Binder design against an Asp23 family protein

The target is an Asp23 family protein from Micrococcus terreus.

Target sequence: MTVTVDTPPLTSVDISSAWTTRMGRLARSASRAALVLPGVDAAEVQITGSPSAPVLHVDCAVRGADALDRVTERVTLSIVHSLEELIGVGFAERHITVRHVQLAC

Starting minibinder: EIEIKPEYDKENGEYTFTLRFKSKNGKYFILKVITEDEKKFEREFGKDGKGKHKNFYKKFKRLAKKLQ

Predicted complex (target, then binder):
Amino acid sequence: MTVTVDTPPLTSVDISSAWTTRMGRLARSASRAALVLPGVDAAEVQITGSPSAPVLHVDCAVRGADALDRVTERVTLSIVHSLEELIGVGFAERHITVRHVQLAC
Amino acid sequence: EIEIKPEYDKENGEYTFTLRFKSKNGKYFILKVITEDEKKFEREFGKDGKGKHKNFYKKFKRLAKKLQ
């Protein structure tokens, strides 16, 4: 759908909706990419906030005996760095949750 | 500004290590690490956020500063 010259200019709501849709696509891609990282069993990435002050939420389930500091650093750098390069701005807030799950039978 | 808060939720059997960092320009970083494994938690984080967790603390402090 396009807006013609004879219509009112796009509102701030329309701009925010386009940004929200793009962030949703990026977040889903990042969630899938995080599953490639060693030890990651599940990942959910969400981007909220606004175009000038985006907020990142990452929730990963990790498995294995590796030291949690190494796994967490790898997850954080891979996800945060890639997304900030793609969106062109740094996140105003970064919320990273890593859940260590024990190996089940 | 870095805040560290180890927690134990007895009802869910979960141990949580929370690190909060706020940069000088107002950017905010919260890290939560959650495990049901008490021994692993004590080995890596200590009982009250002191001692063994210093490598974790220093590593994530540097990480938070790099991401500014």
């Amino acid at each position: 759908m396009t807006v013609t010259v004879d219509t009112p200019p796009l509102t701030s709501v329309d701009i925010s909706s386009a940004w929200t849709t793009r962030m949703g696509r990026l977040a889903r891609s990042a969630s899938r990419a995080a599953l490639v990282l060693p030890g990651v069993d599940a990942a959910e990435v969400q981007i909220t906030g606004s175009p000038s002050a985006p907020v990142l939420h990452v929730d990963c389930a990790v498995r294995g005996a590796d030291a949690l500091d190494r796994v967490t650093e790898r997850v954080t750098l891979s996800i945060v760095h890639s997304l900030e390069e793609l969106i062109g701005v740094g996140f105003a807030e970064r919320h990273i949750t890593v859940r260590h799950v024990q190996l089940a039978c | 500004e870095i805040e560290i808060k180890p927690e134990y939720d007895k009802e869910n059997g979960e141990y949580t290590f929370t690190l909060r960092f706020k940069s000088k320009n107002g950017k905010y970083f919260i890290l939560k690490v959650i495990t049901e494994d008490e021994k692993k938690f004590e080995r890596e984080f200590g009982k009250d956020g002191k001692g063994k967790h210093k490598n974790f603390y220093k590593k994530f402090k540097r990480l938070a500063k790099k991401l500014q």

Every structure and effect described here comes from computational prediction, not measurement.

Problem 1. Can a binder changing Phe29 to Leu, Glu36 to Lys and Lys59 to Thr out-bind the starting design, the initial parent sequence?

Solution. No, it is predicted to tie. Leu29 loses packing against target Thr76 and Ile96, while position 36 hardly reaches the target. Thr59 replaces a salt bridge to target Asp69 with a hydrogen bond and meets target Glu73. Losses and gains may cancel, and the parent sequence stays.

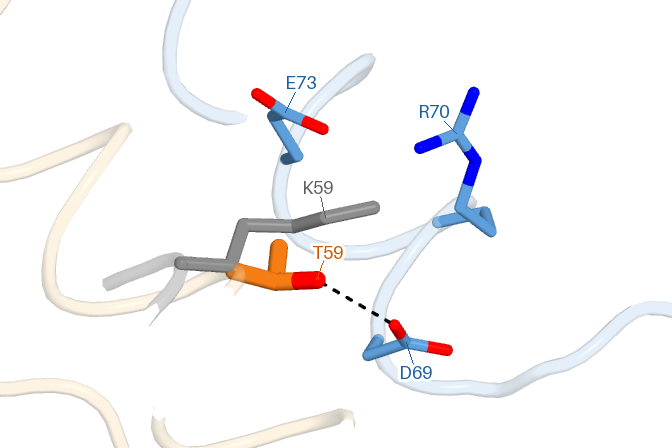
Lys59 to Thr near target Asp69, Arg70 and Glu73, with the old side chain gray, the new orange and target residues blue. These views use one predicted model apiece and draw its polar contacts as dashes; the text follows the consensus of the predictions, so the two can differ.

Problem 2. How does Ile34 to Val look for binding?

Solution. Unremarkable, with predicted binding about the same, so Ile34 stays. Valine loses contact with target Thr97 but keeps the backbone hydrogen bonds to target Val98 and His100, which probably matter more.

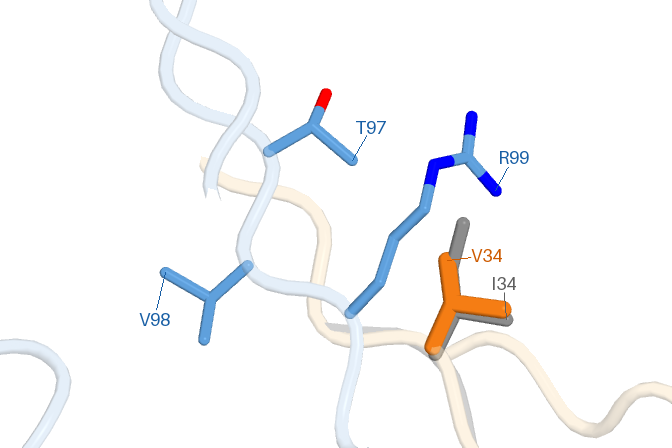
Ile34 to Val beside target Thr97, Val98 and Arg99.

Problem 3. Briefly: Tyr28 to Trp and binding?

Solution. It improves predicted binding and joins the parent sequence. Both residues form backbone hydrogen bonds with target Ala92 and Arg94 and rest against target Glu93, so local contacts do not explain the gain. The larger ring may settle its surroundings, since binder Lys27 now reaches target Gly90 and binder Gln68 bonds to target Glu84.

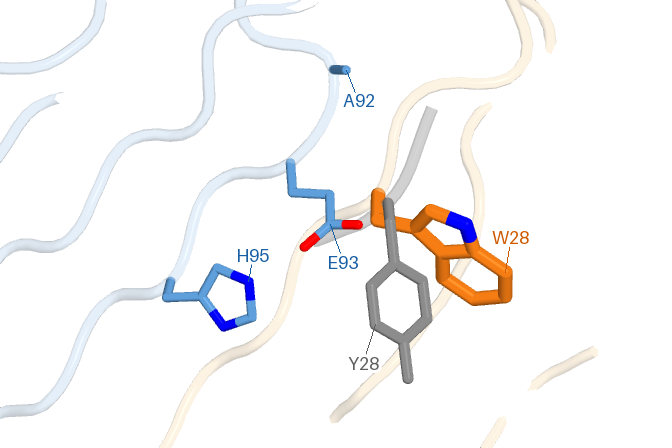
Tyr28 to Trp beside target Ala92, Glu93 and His95.

Problem 4. Would Lys40 to Phe make the binder better?

Solution. Probably not; the prediction is worse. From the binder's first helix, lysine hydrogen-bonds to the backbone of target loop residues Ala65 and Asp66. Phenylalanine still touches target Leu68 and His100 but cannot donate those bonds, a likely cause of the decline.

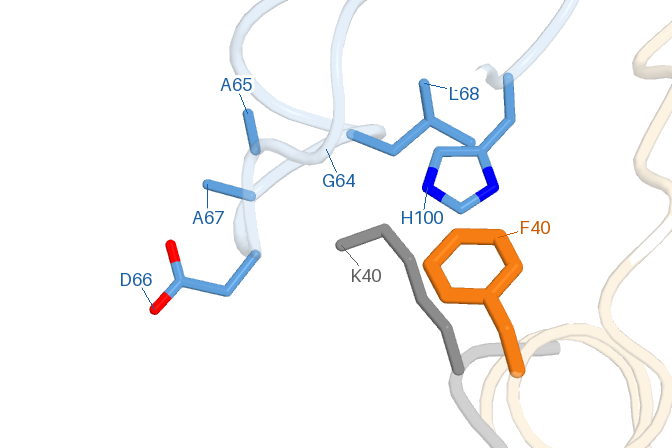
Lys40 to Phe near target Ala65, Asp66, Leu68 and His100.

Problem 5. Can the Phe29 to Leu variant out-bind the parent sequence?

Solution. No, it is predicted to fall short. The ring spans target Thr76 on a helix and target Arg94 and Ile96 on a strand. Leucine only grazes the latter two and seems too small to fill that space.

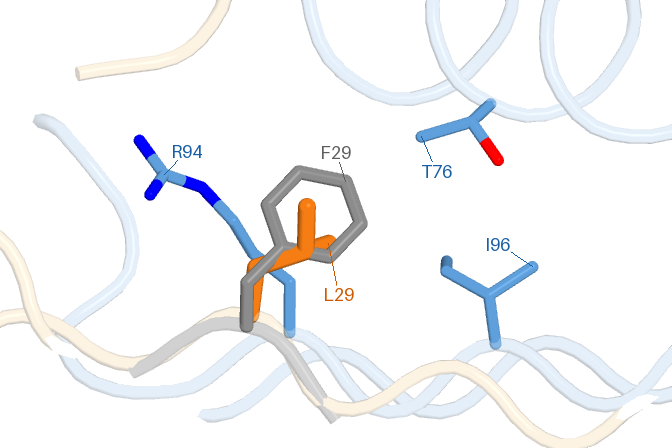
Phe29 to Leu beside target Thr76, Arg94 and Ile96.

Problem 6. How do Phe29 to Met, Lys40 to Met and Glu44 to Gln look for binding?

Solution. Poor; predicted binding deteriorates sharply. Met29 keeps the ring's partners, but Met40 loses the hydrogen bonds to target Ala65 and Asp66, and Gln44 loses one to the backbone of target Leu68. Weaker polar anchoring is plausible, though no single change can be blamed.

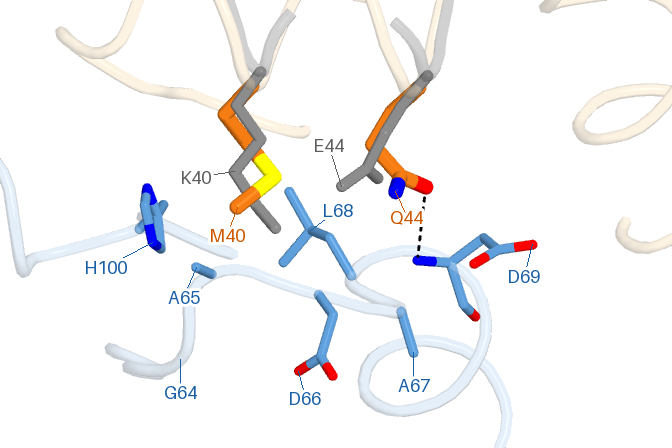
Lys40 to Met and Glu44 to Gln near target Ala65, Asp66 and Leu68.

Problem 7. Briefly: Lys59 to Leu, Lys66 to Ser, Leu63 to Phe and binding?

Solution. Together they greatly impair predicted binding. Uncharged Leu59 gives up salt bridges to target Asp69 and Glu73, and Phe63 keeps target Thr76 but loses Glu73 and Leu77. Position 66 is marginal either way. The binder's second helix probably fits the target helix less well.

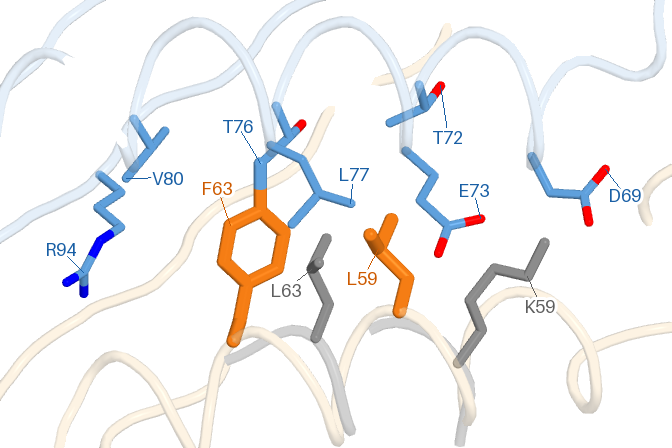
Lys59 to Leu and Leu63 to Phe facing target Asp69, Glu73, Thr76 and Leu77.

Problem 8. Would Trp28 to Val, Phe29 to Leu and Gln68 to Asn make the binder better?

Solution. Probably not; modelled binding looks worse. Val28 preserves the backbone pairing, Leu29 loses target Thr76 and Ile96, and Asn68 trades bonds to target Glu84 and Gly90 for one to Arg94. Leu29 is unfavorable alone and could account for the drop.

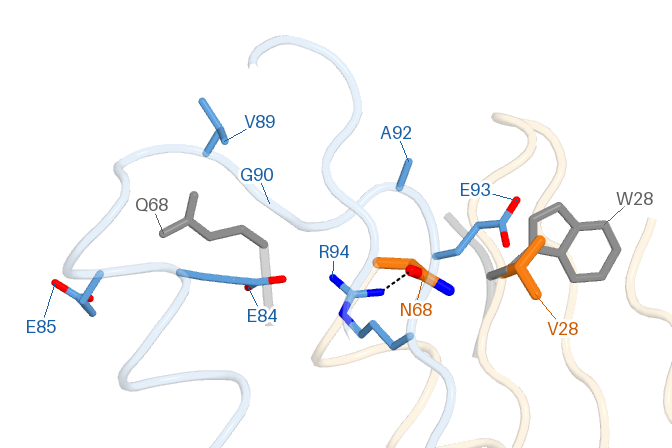
Trp28 to Val and Gln68 to Asn near target Glu84, Gly90, Glu93 and Arg94.

Problem 9. Can the Ile30 to Trp variant out-bind the parent sequence?

Solution. No, its computed binding falls short. Tryptophan retains the backbone bonds to target Arg94 and Ile96 and still lies against target His95. Its bulk may shift the binder, as the distant salt bridge from binder Lys59 to target Glu73 disappears.

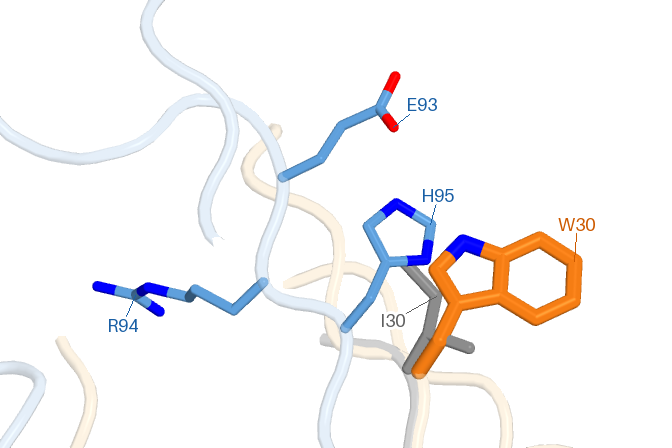
Ile30 to Trp beside target Glu93, Arg94 and His95.

Problem 10. How do Glu14 to Asp, Ile30 to Thr and Lys40 to Asn look for binding?

Solution. Poor; expected binding deteriorates greatly. Position 14 is peripheral, and Thr30 keeps the existing contacts. The shorter Asn40 bonds to target His100 but no longer reaches target Ala65, Asp66 or Leu68, which may contribute to the combined loss.

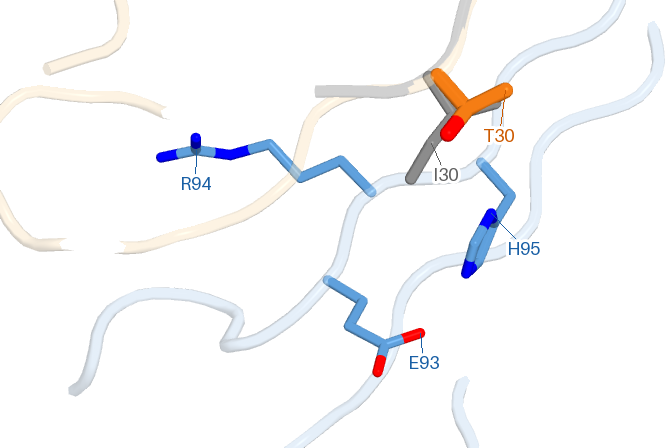
Ile30 to Thr beside target Glu93, Arg94 and His95.

Problem 11. Briefly: Glu44 to Tyr and binding?

Solution. It severely impairs predicted binding. Glutamate touches target Ala67 and hydrogen-bonds to the backbone of target Leu68 at the start of a helix, where negative charge is generally welcome. Tyrosine keeps only packing with Leu68, and binder Lys40 loses its bond to target Ala65, suggesting that the ring disturbs both anchors.

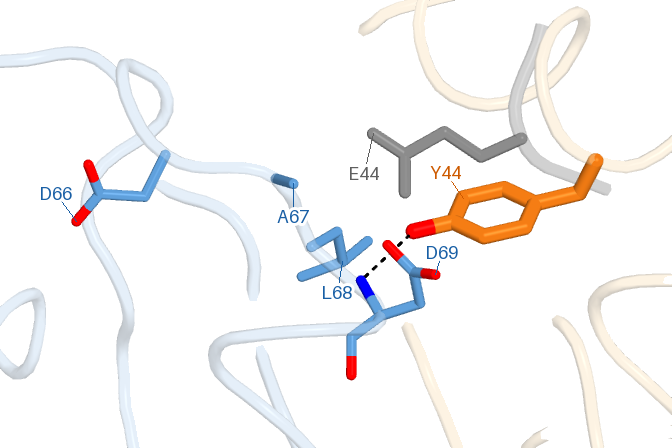
Glu44 to Tyr near target Ala67, Leu68 and Asp69.

Problem 12. Would Trp28 to Ile, Ile30 to Thr and Phe56 to His make the binder better?

Solution. Probably not; the prediction looks far worse. Strand pairing survives, and Thr30 even adds a hydrogen bond to target His95, but His56 only brushes target Asp69. Reduced nonpolar surface across the three positions may be responsible.

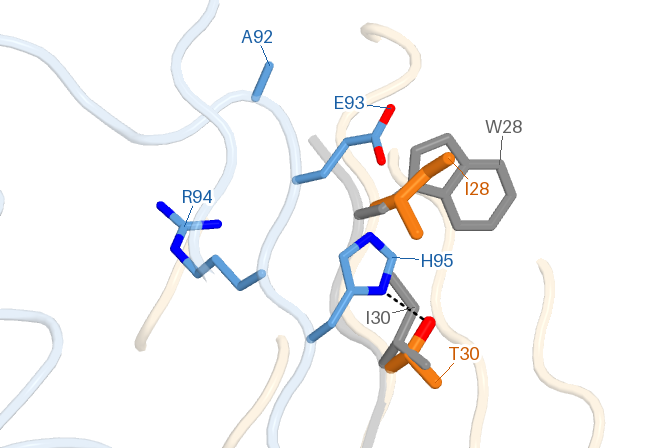
Trp28 to Ile and Ile30 to Thr along target Ala92 through His95.

Problem 13. Can a variant with Thr35 to Ser, Asp37 to His and Phe56 to Lys out-bind the parent sequence?

Solution. No, it is predicted to fall far short. His37 meets target Gln102, but Ser35 loses the hydrogen bond to target His100, and Lys56 leaves target Asp69 despite their opposite charges. Binder Lys40 also releases the target loop, so several losses probably add up.

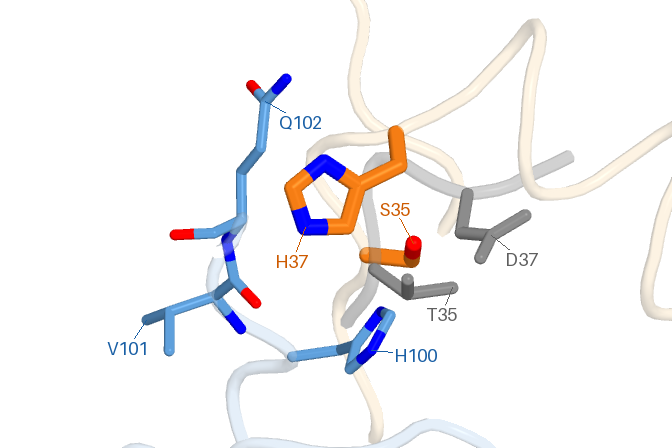
Thr35 to Ser and Asp37 to His near target His100, Val101 and Gln102.

Problem 14. How does Phe56 to Tyr look for binding?

Solution. Poor; modelled binding deteriorates. Either ring rests on target Asp69, so that contact does not explain the result. The added hydroxyl may nudge the helix, since binder Phe60 loses touch with target Glu73.

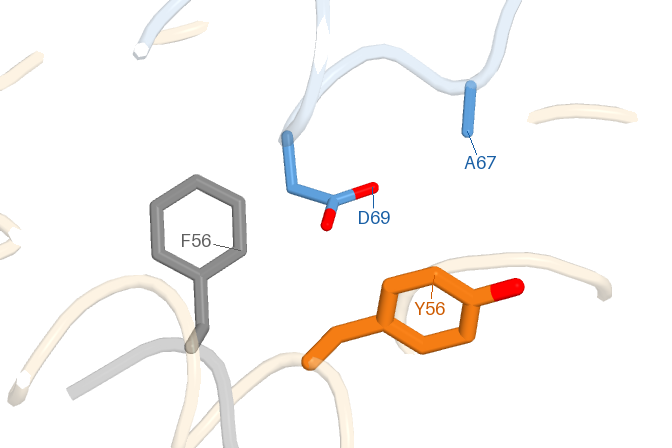
Phe56 to Tyr near target Ala67 and Asp69.

Problem 15. Briefly: Phe60 to Tyr and binding?

Solution. It impairs computed binding. Phenylalanine sits against target Thr72 and Glu73, whereas tyrosine makes no lasting contact with the target. This spot may have no room for a polar hydroxyl.

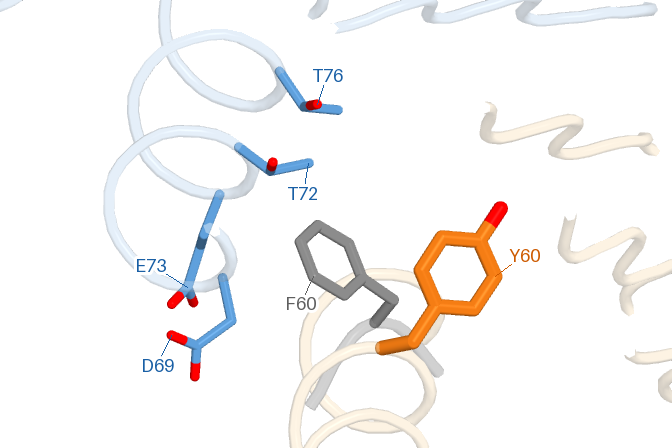
Phe60 to Tyr facing target Asp69, Thr72, Glu73 and Thr76.

Problem 16. Would Leu31 to Ile, Val33 to Ile and Lys59 to Thr make the binder better?

Solution. Probably, yes; predicted binding improves, and all three changes join the parent sequence. Ile31 keeps contact with target Thr72 and Ile96, while the larger Ile33 reaches target Thr72 as well as Leu68. Thr59 exchanges its salt bridges for a hydrogen bond to target Asp69, and binder Arg62 pairs with target Glu73, although it nears the like-charged target Arg70. Snugger packing may help, but no trial isolates any of these changes.

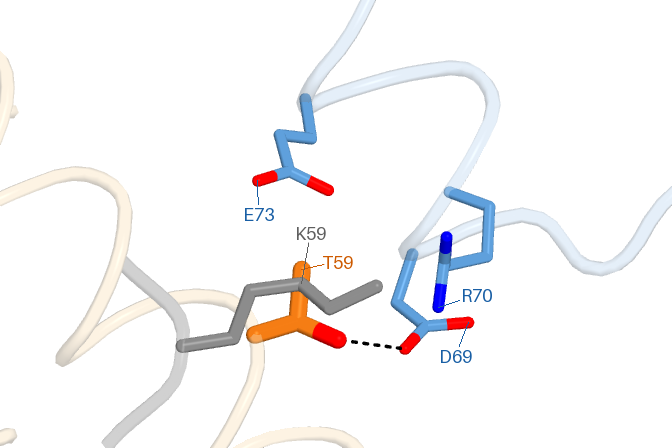
Lys59 to Thr near target Asp69, Arg70 and Glu73.

Problem 17. Can the Ile34 to Val variant out-bind this new parent sequence?

Solution. No, the predictions roughly tie, and Ile34 stays. Both residues pair with the backbone of target Val98 and His100 and touch target Arg99, so the extra methyl group appears dispensable.

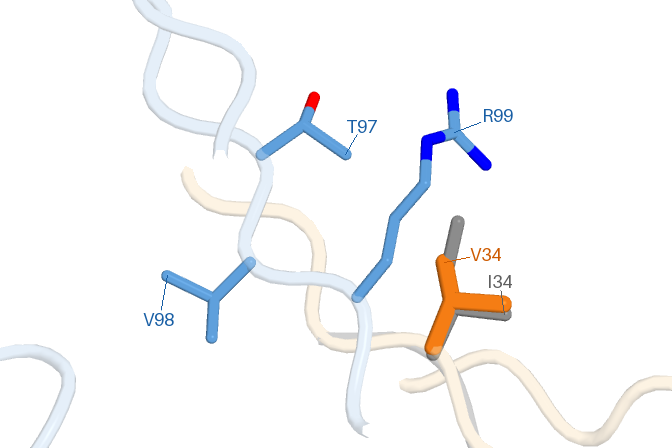
Ile34 to Val beside target Thr97, Val98 and Arg99.

Problem 18. How does Phe29 to Tyr look for binding?

Solution. Poor; predicted binding weakens. Tyrosine keeps contact with target Thr76 and Arg94 and adds a hydrogen bond to the latter, while binder Lys27 loses target Ala92 and binder Leu67 loses target Val80. The new bond may not repay the cost of accommodating the hydroxyl.

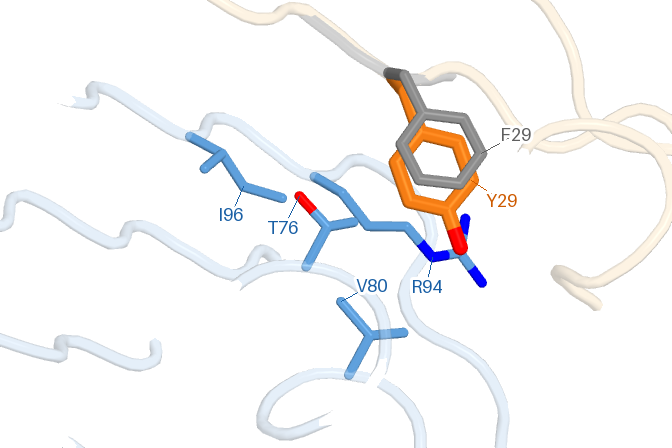
Phe29 to Tyr among target Thr76, Val80, Arg94 and Ile96.

Problem 19. Briefly: Trp28 to Ile, Phe29 to Leu, Asn55 to Arg and binding?

Solution. Together they strongly impair predicted binding. Arg55 gains a salt bridge to target Asp69 and Ile28 keeps the backbone bonds, but Leu29 loses target Thr76. Removing two neighboring aromatic side chains probably outweighs the new charge pair.

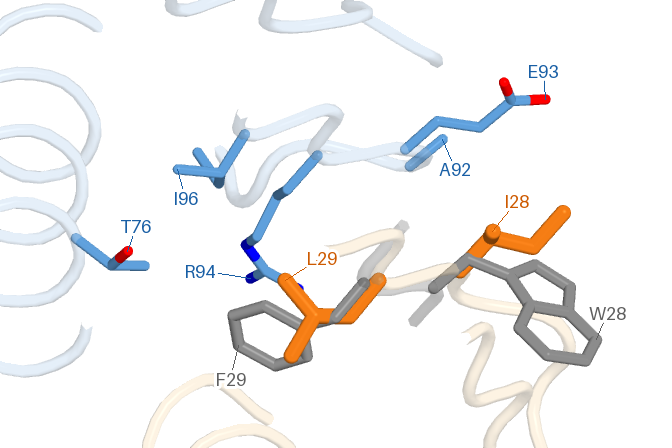
Trp28 to Ile and Phe29 to Leu near target Thr76, Glu93, Arg94 and Ile96.

The best design comes from trial 16 and carries Tyr28 to Trp, Leu31 to Ile, Val33 to Ile and Lys59 to Thr. It is predicted to bind far better than the starting design, with a confidently modelled interface.

Final sequence: EIEIKPEYDKENGEYTFTLRFKSKNGKWFIIKIITEDEKKFEREFGKDGKGKHKNFYKTFKRLAKKLQ

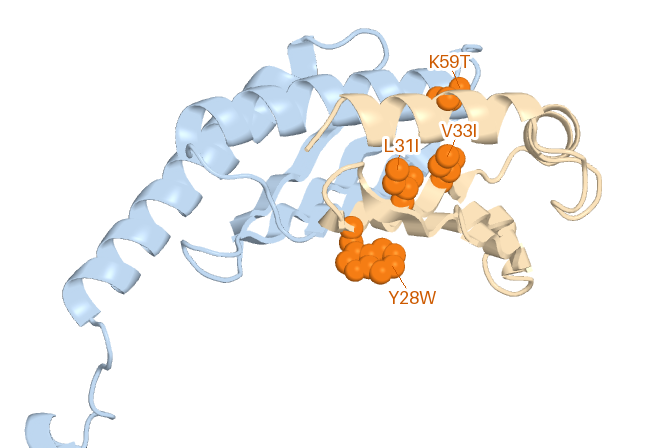
The final complex, with the target pale blue, the binder pale orange and side chains that differ from the start as orange spheres.

The predictions favor a binder whose strand residues 28 to 34 pair with the target backbone from Ala92 to His100. On that binder strand they prefer tryptophan at 28, phenylalanine at 29 and isoleucine at 30, while 34 accepts isoleucine or valine. They also favor binder Lys40 and Glu44 as polar anchors to the target backbone from Ala65 to Leu68. Against the target helix, they prefer phenylalanine at binder positions 56 and 60 and, as a set, Ile31, Ile33 and Thr59, with Leu63 retained.

The predictions argue against adding a hydroxyl to the binder's rings at 29, 56 or 60, shrinking 29 to leucine, enlarging 30 to tryptophan, or replacing either polar anchor with an aromatic side chain.